Target, ribosomal RNA-processing protein 40 from Microsporidia: MLSKIRNVLPGDEVPSGGSRSLGIHGNRASVVGSLCRVSNHLFVVSKTNRYQPCIDDIVIGKVVLTSQDMHKVDLGGTVGALPSLSFTNATKRNKPEVSKGDHLLCKIVRMGTEPLLTCVGEGFGKLKGAVLPLSPWKVRLLYLSDTLSIVGKKYRFRIALGLNGFVWIDAEKDTDVRDIYHYLLHEDG

Starting nanobody: QVQLVETGGGLVQAGGSLRLSCAASGNISSIDVMGWFRQAPGKQRELVAAIDRDGITLYADSVKGRFTISRDNTKGSVYLQMNSLKPEDTAVYYCAAKRFRGIIKGYQYWGRGTQVTVSS

This is the structural model for those sequences.
Amino acid sequence: MLSKIRNVLPGDEVPSGGSRSLGIHGNRASVVGSLCRVSNHLFVVSKTNRYQPCIDDIVIGKVVLTSQDMHKVDLGGTVGALPSLSFTNATKRNKPEVSKGDHLLCKIVRMGTEPLLTCVGEGFGKLKGAVLPLSPWKVRLLYLSDTLSIVGKKYRFRIALGLNGFVWIDAEKDTDVRDIYHYLLHEDG
Amino acid sequence: QVQLVETGGGLVQAGGSLRLSCAASGNISSIDVMGWFRQAPGKQRELVAAIDRDGITLYADSVKGRFTISRDNTKGSVYLQMNSLKPEDTAVYYCAAKRFRGIIKGYQYWGRGTQVTVSS
């Protein structure tokens, strides 16, 4: 069961109990937010919704620079690096066309000063359509819930969730995209 | 291919407790989320509780504080401890699971269900 303990500021001491946790560095909060507990795990839910990259996270990024060998992809506070050949079936003769401003569904495969990204795999790569902000916590709750199946009974659409706090919605009508997005924003899970 | 088998259902008096277990078999390394749904006669199926690989949980409001979901990632098992049971908890309980994919919809794998009956 998720419970809120208190609001915290960076540097505030948190209860001992020592698990690796989002928004905590050592025994202190590293971000502003709500200190929460689930079972034996403590973490901080950021009010600013800043994403903290982790290996294997599926994220939605925006291309900010392109080059022959490497693209720079903004993840919402952190810039990741994407090798130009890290797409399914890409070769030097058949590179996917990637332009500044494109949105990509990626996975983090290595941490560092710039996280290393890949678009290899089913469903990864360029996203055509609306990419809209949610919070990282809201995305995680939607991922756990049955909400998308319920919404799928009313609308015909495709959707992807980025753990960095973004959603991609592809529907025939722009009004459907808007309606789905507003539903997701206001669904408590 | 993933197969889910529920155990632990039965008849219990109001205020009592029951523990459901779900064993996953097959390609379980691909499972990211496991959860419990329930369906009472004449009602729509609803999510009761879910848990991901990292131990993050979600509960329906109607069961918060009474039910606890837990998971053994090495065995591919998920459990539902149900305390302070009420007659309105009477339903068929289904274990469900989903793989994470880039493009997501709902739970992909389902057990056959186990009956839980709470008498007053």
């Amino acid at each position: 069961m998720l419970s809120k303990i208190r609001n915290v500021l960076p540097g505030d001491e948190v209860p001992s109990g020592g698990s690796r946790s989002l928004g905590i560095h050592g025994n202190r909060a590293s971000v502003v937010g709500s200190l929460c507990r689930v079972s034996n795990h403590l973490f901080v839910v950021s009010k600013t919704n800043r994403y903290q990259p982790c290996i294997d996270d599926i994220v939605i990024g925006k291309v900010v620079l392109t080059s022959q060998d490497m693209h720079k992809v903004d993840l919402g506070g952190t810039v990741g690096a994407l090798p130009s050949l890290s797409f399914t079936n890409a070769t030097k003769r058949n590179k996917p066309e990637v332009s500044k401003g494109d949105h990509l569904l990626c996975k983090i495969v290595r941490m560092g000063t710039e996280p290393l990204l890949t678009c290899v795999g089913e469903g990864f790569g360029k996203l055509k359509g609306a990419v809209l902000p949610l919070s990282p916590w809201k995305v995680r709750l939607l991922y756990l819930s049955d909400t998308l199946s319920i919404v799928g009974k009313k609308y015909r659409f495709r959707i992807a969730l980025g753990l960095n706090g973004f959603v991609w919605i592809d529907a025939e009508k722009d009004t459907d995209v808007r309606d789905i997005y507003h539903y997701l924003l206001h669904e408590d899970g | 291919q993933v197969q889910l088998v529920e155990t632990g259902g039965g008849l219990v008096q109001a205020g009592g407790s029951l523990r459901l277990s779900c064993a996953a078999s097959g390609n379980i390394s691909s499972i990211d989320v496991m959860g419990w749904f329930r369906q009472a006669p004449g009602k729509q199926r609803e999510l009761v509780a879910a848990i991901d690989r990292d131990g993050i949980t979600l509960y329906a409001d109607s069961v918060k504080g009474r039910f606890t979901i837990s998971r053994d990632n090495t065995k591919g098992s998920v459990y539902l401890q149900m305390n302070s049971l009420k007659p309105e908890d009477t339903a068929v309980y289904y274990c469900a699971a989903k793989r994470f994919r880039g493009i997501i919809k709902g739970y992909q794998y389902w057990g056959r269900g186990t009956q839980v009956t709470v008498s007053s």

The site centred on the target's helical stretch from R140 to S149, flanked by strand residues I58 and I159 to L161 and the E122 loop. The nanobody's CDR2 covered target R140 and L144, CDR1 and CDR3 met Y143, and the framework lay against S145 and D146. Numbering is sequential along each chain, not an antibody scheme.

All structures and outcomes here are predictions from a structural model, plausible but untested. Each mutant was built on the template, the best design up to that point.

## Mutant 1

One would expect the mutant carrying R101->S and G106->N to bind more weakly than the template, though with some doubt. In CDR3, S101 only brushed target E122, as the arginine had, while N106 gained a hydrogen bond to target S149. Binder I56 lost contact with target F43, which may have offset that gain. The template was kept.

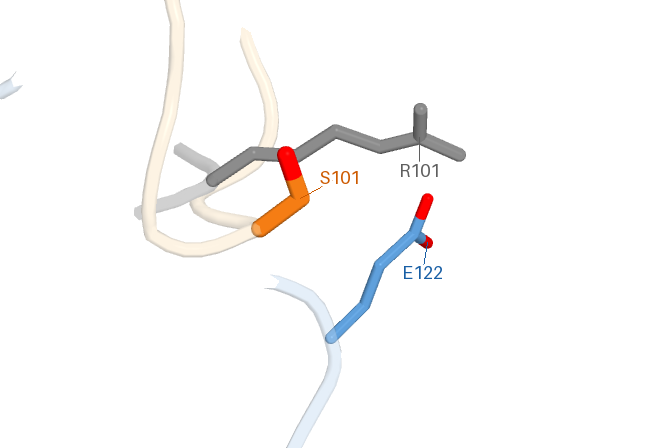
R101->S beside target E122, with the old side chain gray, the new one orange and target residues blue. Dashes in these pictures mark polar contacts in a single prediction; the text goes by what most predictions agree on, which may be fewer bonds.

## Mutant 2

With D52->N, F100->N, I103->Y and G106->L, the predicted interaction was severely undermined. No reliable pose emerged, and the template stayed. D52 in CDR2 had formed a salt bridge with target R140, while F100 in CDR3 had rested on target I58 and Y143, and I103 on W168. Losing both charge and hydrophobic surface may have mattered, as may crowding at 106.

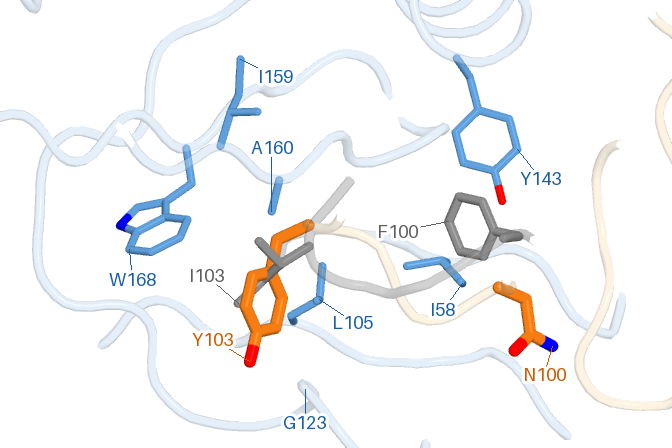
I103->Y and F100->N among target I58, Y143, I159 and W168.

## Mutant 3

The model placed K105->L with G106->N about level with the template, which was retained. K105 had only skimmed the target, whereas leucine settled against its Y143, L148 and L161, and N106 hydrogen-bonded to its S149. However, the pose shifted: binder D32 and V33 lost their packing with target Y143, and D52 with L144. Gains and losses may have cancelled.

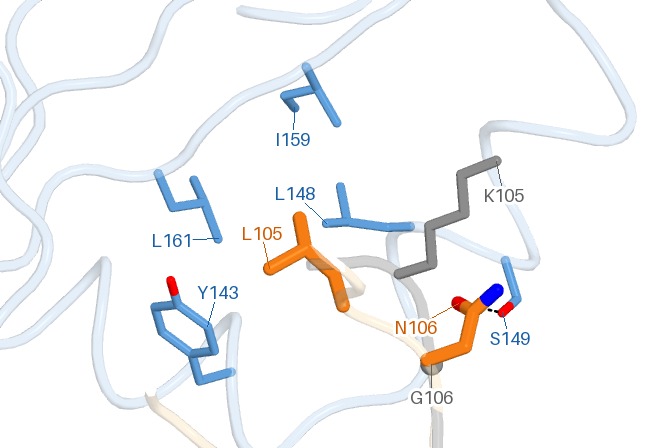
K105->L and G106->N near target Y143, L148, S149 and L161, with the old binder laid onto the new pose.

## Mutant 4

One would expect the combination of D54->N, T57->I, L58->M and G102->R to bind more weakly, so it was dropped. Neutralising D54 in CDR2 removed a salt bridge to target R140, a plausible cause, and binder I56 lost target F43. I57 remained peripheral, and M58 kept the leucine's contacts while adding target G189. R102 in CDR3 reached target F124 and hydrogen-bonded to the E122 backbone, apparently without compensating.

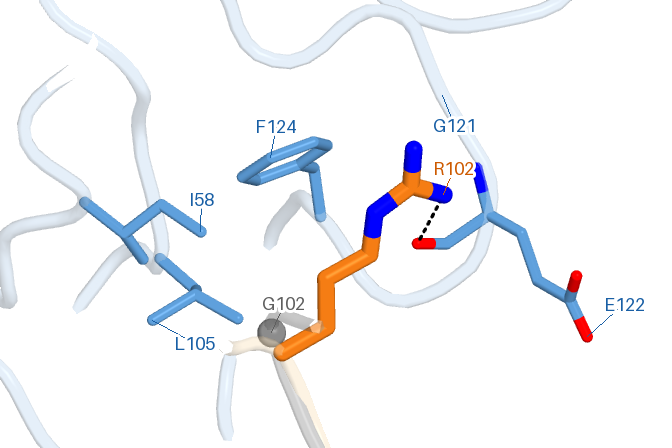
G102->R near target E122 and F124.

## Mutant 5

I56->F and Y107->R together badly undermined the modelled interaction, leaving no dependable pose and the template unchanged. I56 in CDR2 had nestled among target F43, W137, R140 and L144, where a ring might not fit. Y107 in CDR3 had hydrogen-bonded to the backbone of target L144. Either mutation could have been responsible.

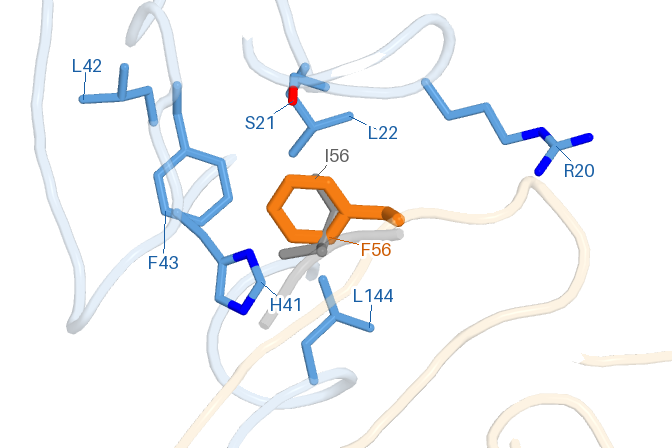
I56->F among target L22, F43 and L144.

## Mutant 6

Modelling put I51->F with G106->A below the template, and neither was kept. Before and after, position 51 in CDR2 only grazed target L144, and 106 only grazed S149. Apart from binder I56 losing target F43, the contacts offered little explanation.

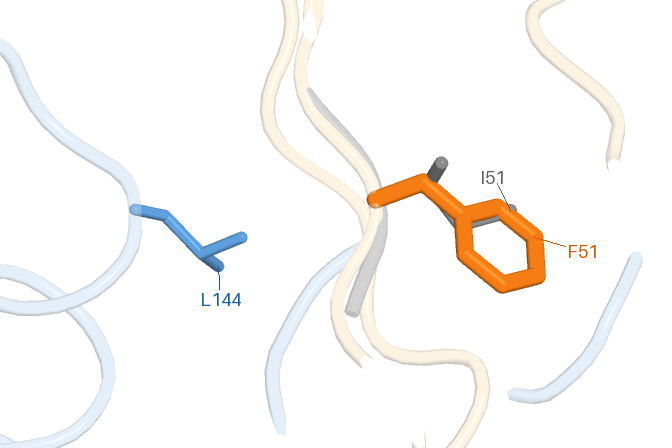
I51->F near target L144, with the old binder laid onto the new pose.

## Mutant 7

One would expect the CDR3 mutant with F100->I, R101->S, I104->N and K105->L to bind more tightly, and it became the template. L105 again lay against target Y143, L148 and L161, a hydrophobic patch that should suit leucine better than lysine. I100 kept target Y143 but lost I58, binder I103 gained target G123, and S101 and N104 made little or no contact. The pose shifted with the same losses as in mutant 3. Since that mutant also carried L105, the leucine alone could not be credited.

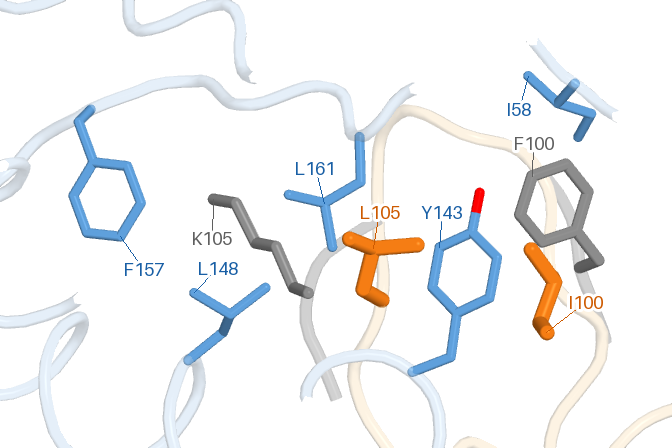
K105->L and F100->I among target I58, Y143, L148 and L161.

## Mutant 8

With A50->Y and L105->I, the computed interaction was heavily undermined, and both were discarded. The model found no convincing pose. A50 in CDR2 had sat against target L144, perhaps leaving no room for tyrosine. Isoleucine, which branches closer to the backbone, may also have fitted leucine's patch poorly.

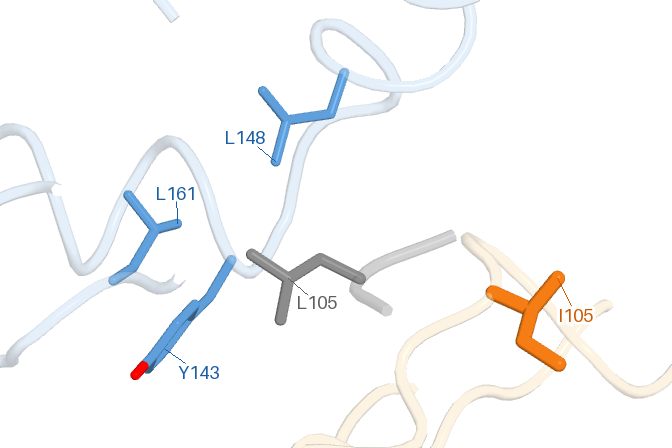
L105->I near target Y143, L148 and L161, with the mutant laid onto the template's pose.

## Mutant 9

The prediction for V33->I with G106->N came out above the template, and both were carried forward. In CDR1, V33 had been touching only target L144, and the larger isoleucine also reached Y143, which may have helped. N106 lay loosely beside target L148 and S149, without the hydrogen bond seen in earlier mutants.

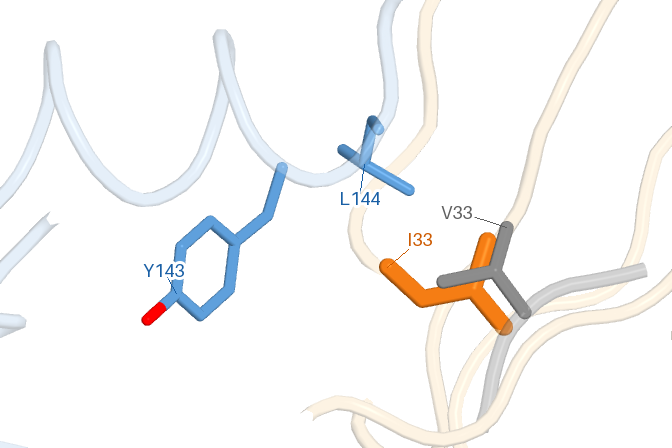
V33->I beside target Y143 and L144.

## Mutant 10

One would expect the mutant with I56->K, L58->F, I100->G and I103->M to bind far more weakly. It gave no reliable pose and was set aside. Lysine put a positive charge where I56 had touched target W137 and R140, and glycine removed the side chain resting on target Y143. L58 had covered target L144 and S145, and I103 had covered E122 and G123, so several contacts were at stake together.

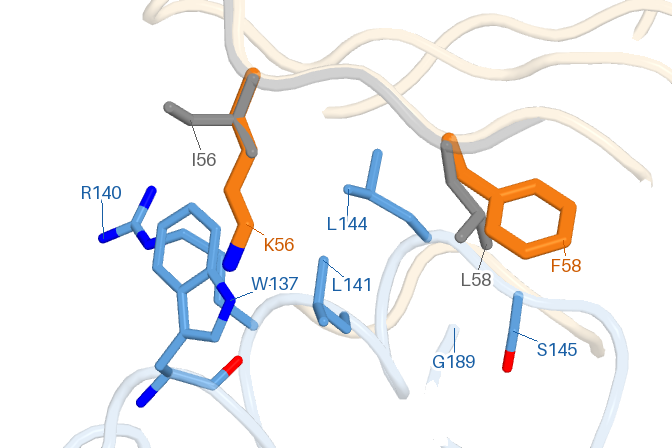
I56->K and L58->F near target W137, R140, L144 and S145, with the mutant laid onto the template's pose.

## Mutant 11

I33->L, I56->L, L58->F and K98->R greatly undermined the predicted interaction, so the template stood. L56 traded target W137 for L144, F58 kept the leucine's partners, and R98 in CDR3 preserved the hydrogen bond to the target's Y143 backbone. But L33 drew back from target Y143 and L144, and the pose moved, separating binder F37, A50 and I100 from target D146, L144 and Y143, respectively. Side-chain shape seemed to matter even where the chemistry was conserved.

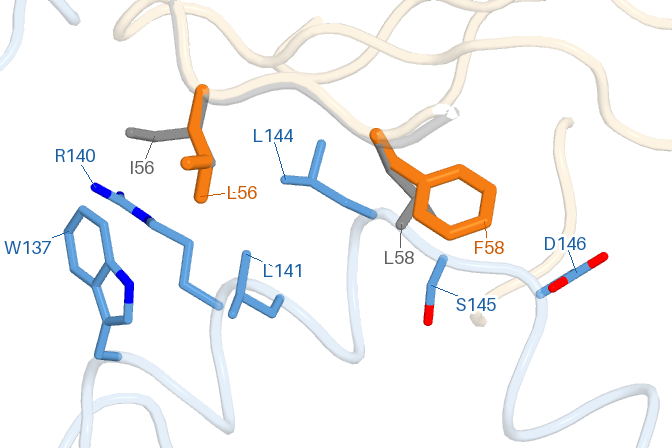
I56->L and L58->F near target W137, R140, L144 and S145, with the old binder laid onto the new pose.

## Mutant 12

The model placed I33->V, I100->R, I103->K and L105->Y roughly level with the template, and they were not adopted. R100 formed a salt bridge with target D57 and a hydrogen bond to the D56 backbone, and K103 paired with target E122. Y105 kept the hydrophobic patch and hydrogen-bonded to the target's L161 backbone, while binder D52 regained target L144. Against this, V33 and R100 gave up target Y143, and R100 approached the like charge of target R140, possibly erasing the gains.

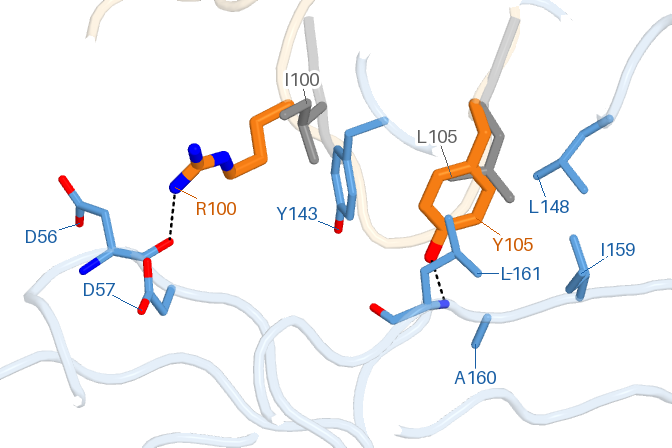
L105->Y and I100->R near target D56, D57, Y143 and L161, with the old binder laid onto the new pose.

## Mutant 13

One would expect the I56->R and L58->D mutant to bind far more weakly, and it was rejected. No trustworthy pose was found. Both mutations charged hydrophobic CDR2 positions, one that had touched target W137 and R140 and one that had covered L144 and S145. Repulsion from R140 and the cost of burying charge were plausible causes.

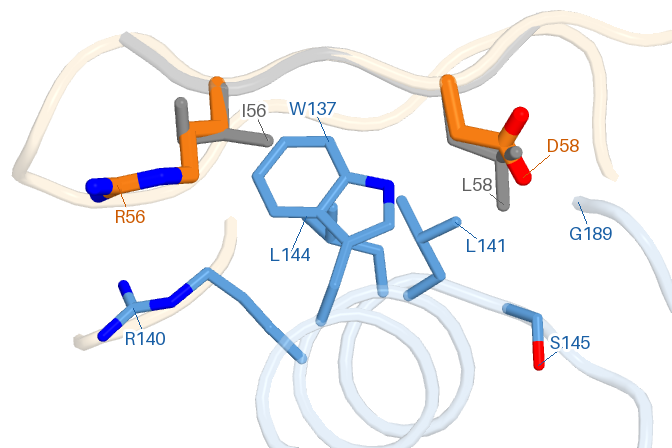
I56->R and L58->D near target W137, R140, L144 and S145, with the mutant laid onto the template's pose.

## Mutant 14

With R99->V and I103->A, the modelled interaction was reinforced, giving a new template. Position 99 in CDR3 made no lasting target contact in either form. A103 lost target G123 but stayed against E122 and formed a backbone-to-backbone hydrogen bond with it, while binder L105 added target A160. The loop may have seated more closely, though either mutation could have caused that.

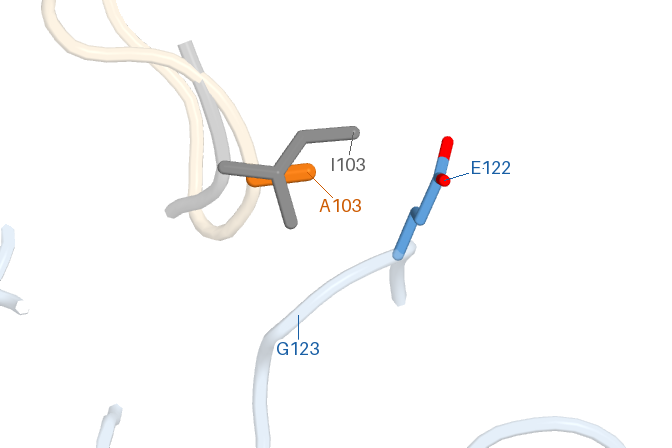
I103->A beside target E122 and G123.

## Mutant 15

Modelling put N106->T with Y107->R far below the template, which remained. There was no credible pose. N106 had been marginal beside target L148 and S149, whereas Y107 had hydrogen-bonded to the target's L144 backbone. The same arginine appeared in mutant 5, making it the likelier cause, although it was never tried alone.

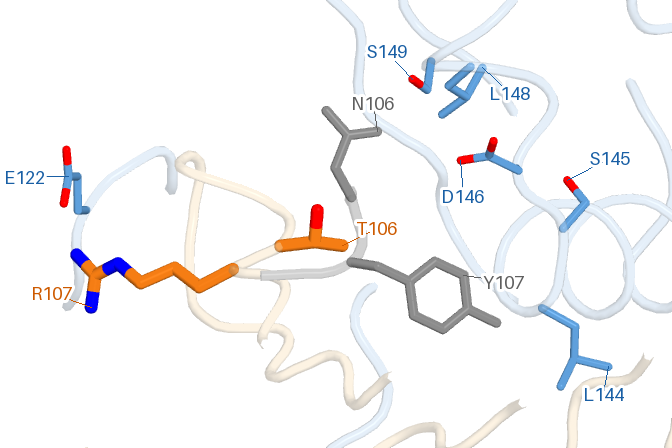
Y107->R and N106->T near target L144, L148 and S149, with the mutant laid onto the template's pose.

## Mutant 16

One would expect the L58->A and K98->E mutant to bind far more weakly, and neither mutation was kept. Again, no pose could be trusted. K98 had hydrogen-bonded to the backbone of target Y143 and S145, and glutamate cannot donate such bonds. Alanine also removed most of the side chain that had covered target L144, S145 and G189.

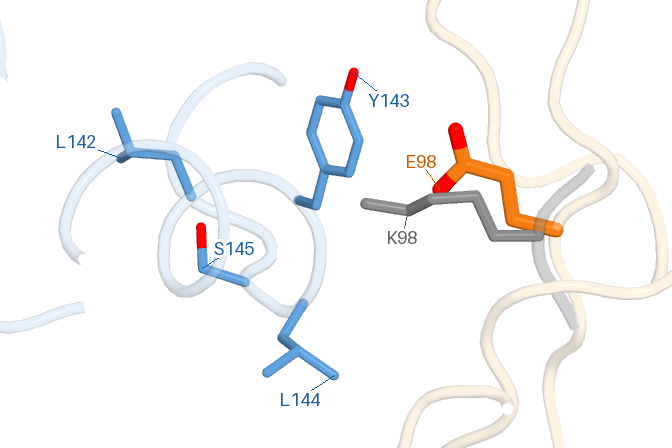
K98->E near target Y143, L144 and S145, with the mutant laid onto the template's pose.

## Mutant 17

I33->V and A103->V together reinforced the predicted interaction, and both were adopted. V33 kept target L144 but lost Y143, while V103 stayed against target E122 without the backbone hydrogen bond. These contacts did not explain the gain. The opposite change at 33 had accompanied the improvement in mutant 9, so neither residue was clearly preferable there.

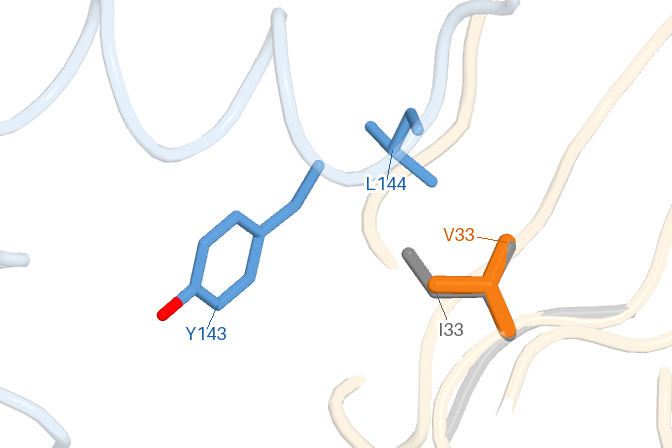
I33->V beside target Y143 and L144, with the old binder laid onto the new pose.

## The resulting design

Mutant 17 was the best overall: QVQLVETGGGLVQAGGSLRLSCAASGNISSIDVMGWFRQAPGKQRELVAAIDRDGITLYADSVKGRFTISRDNTKGSVYLQMNSLKPEDTAVYYCAAKVISGVNLNYQYWGRGTQVTVSS

It was predicted to bind far better than the start, with a confidently modelled interface. Its net mutations all lay in CDR3: R99->V, F100->I, R101->S, I103->V, I104->N, K105->L and G106->N.

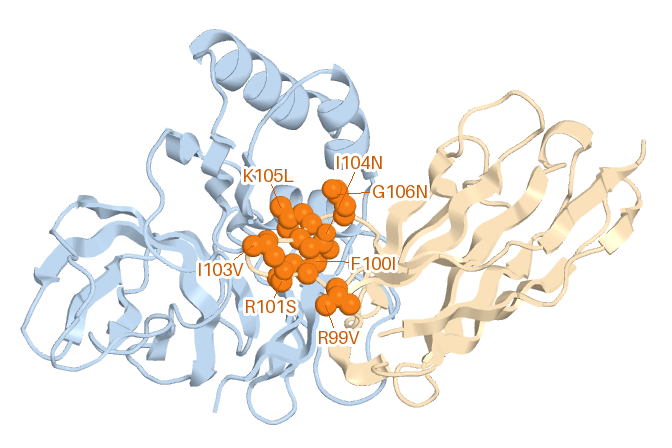
The final complex, with the target pale blue, the binder pale orange and side chains that differ from the start as orange spheres.

## What the target wants

The predictions favored hydrophobic cover for target Y143 and L144. Binder V33, A50, I56 and L58 surrounded L144, while I100 rested on Y143 and L105 filled the patch formed by Y143, L148 and I159 to L161. Tyrosine also appeared to fit at 105, and a small nonpolar residue at 103 suited the spot beside target E122.

Around this core, the model favored an acidic D54 facing target R140, and K98 and Y107 hydrogen-bonding to the target backbone at Y143 to S145. In the framework, F37 and L47 lay against target D146 and S145, and Q44 hydrogen-bonded to K153.

Every mutation came in company, so the cautions are inferences. The predictions argued against charge or altered shape at binder 56 and 58, bulk at 50, an acid at 98, arginine at 107 and neutralising the CDR2 aspartates. Extra polar contacts from CDR3 did not reliably improve predicted binding.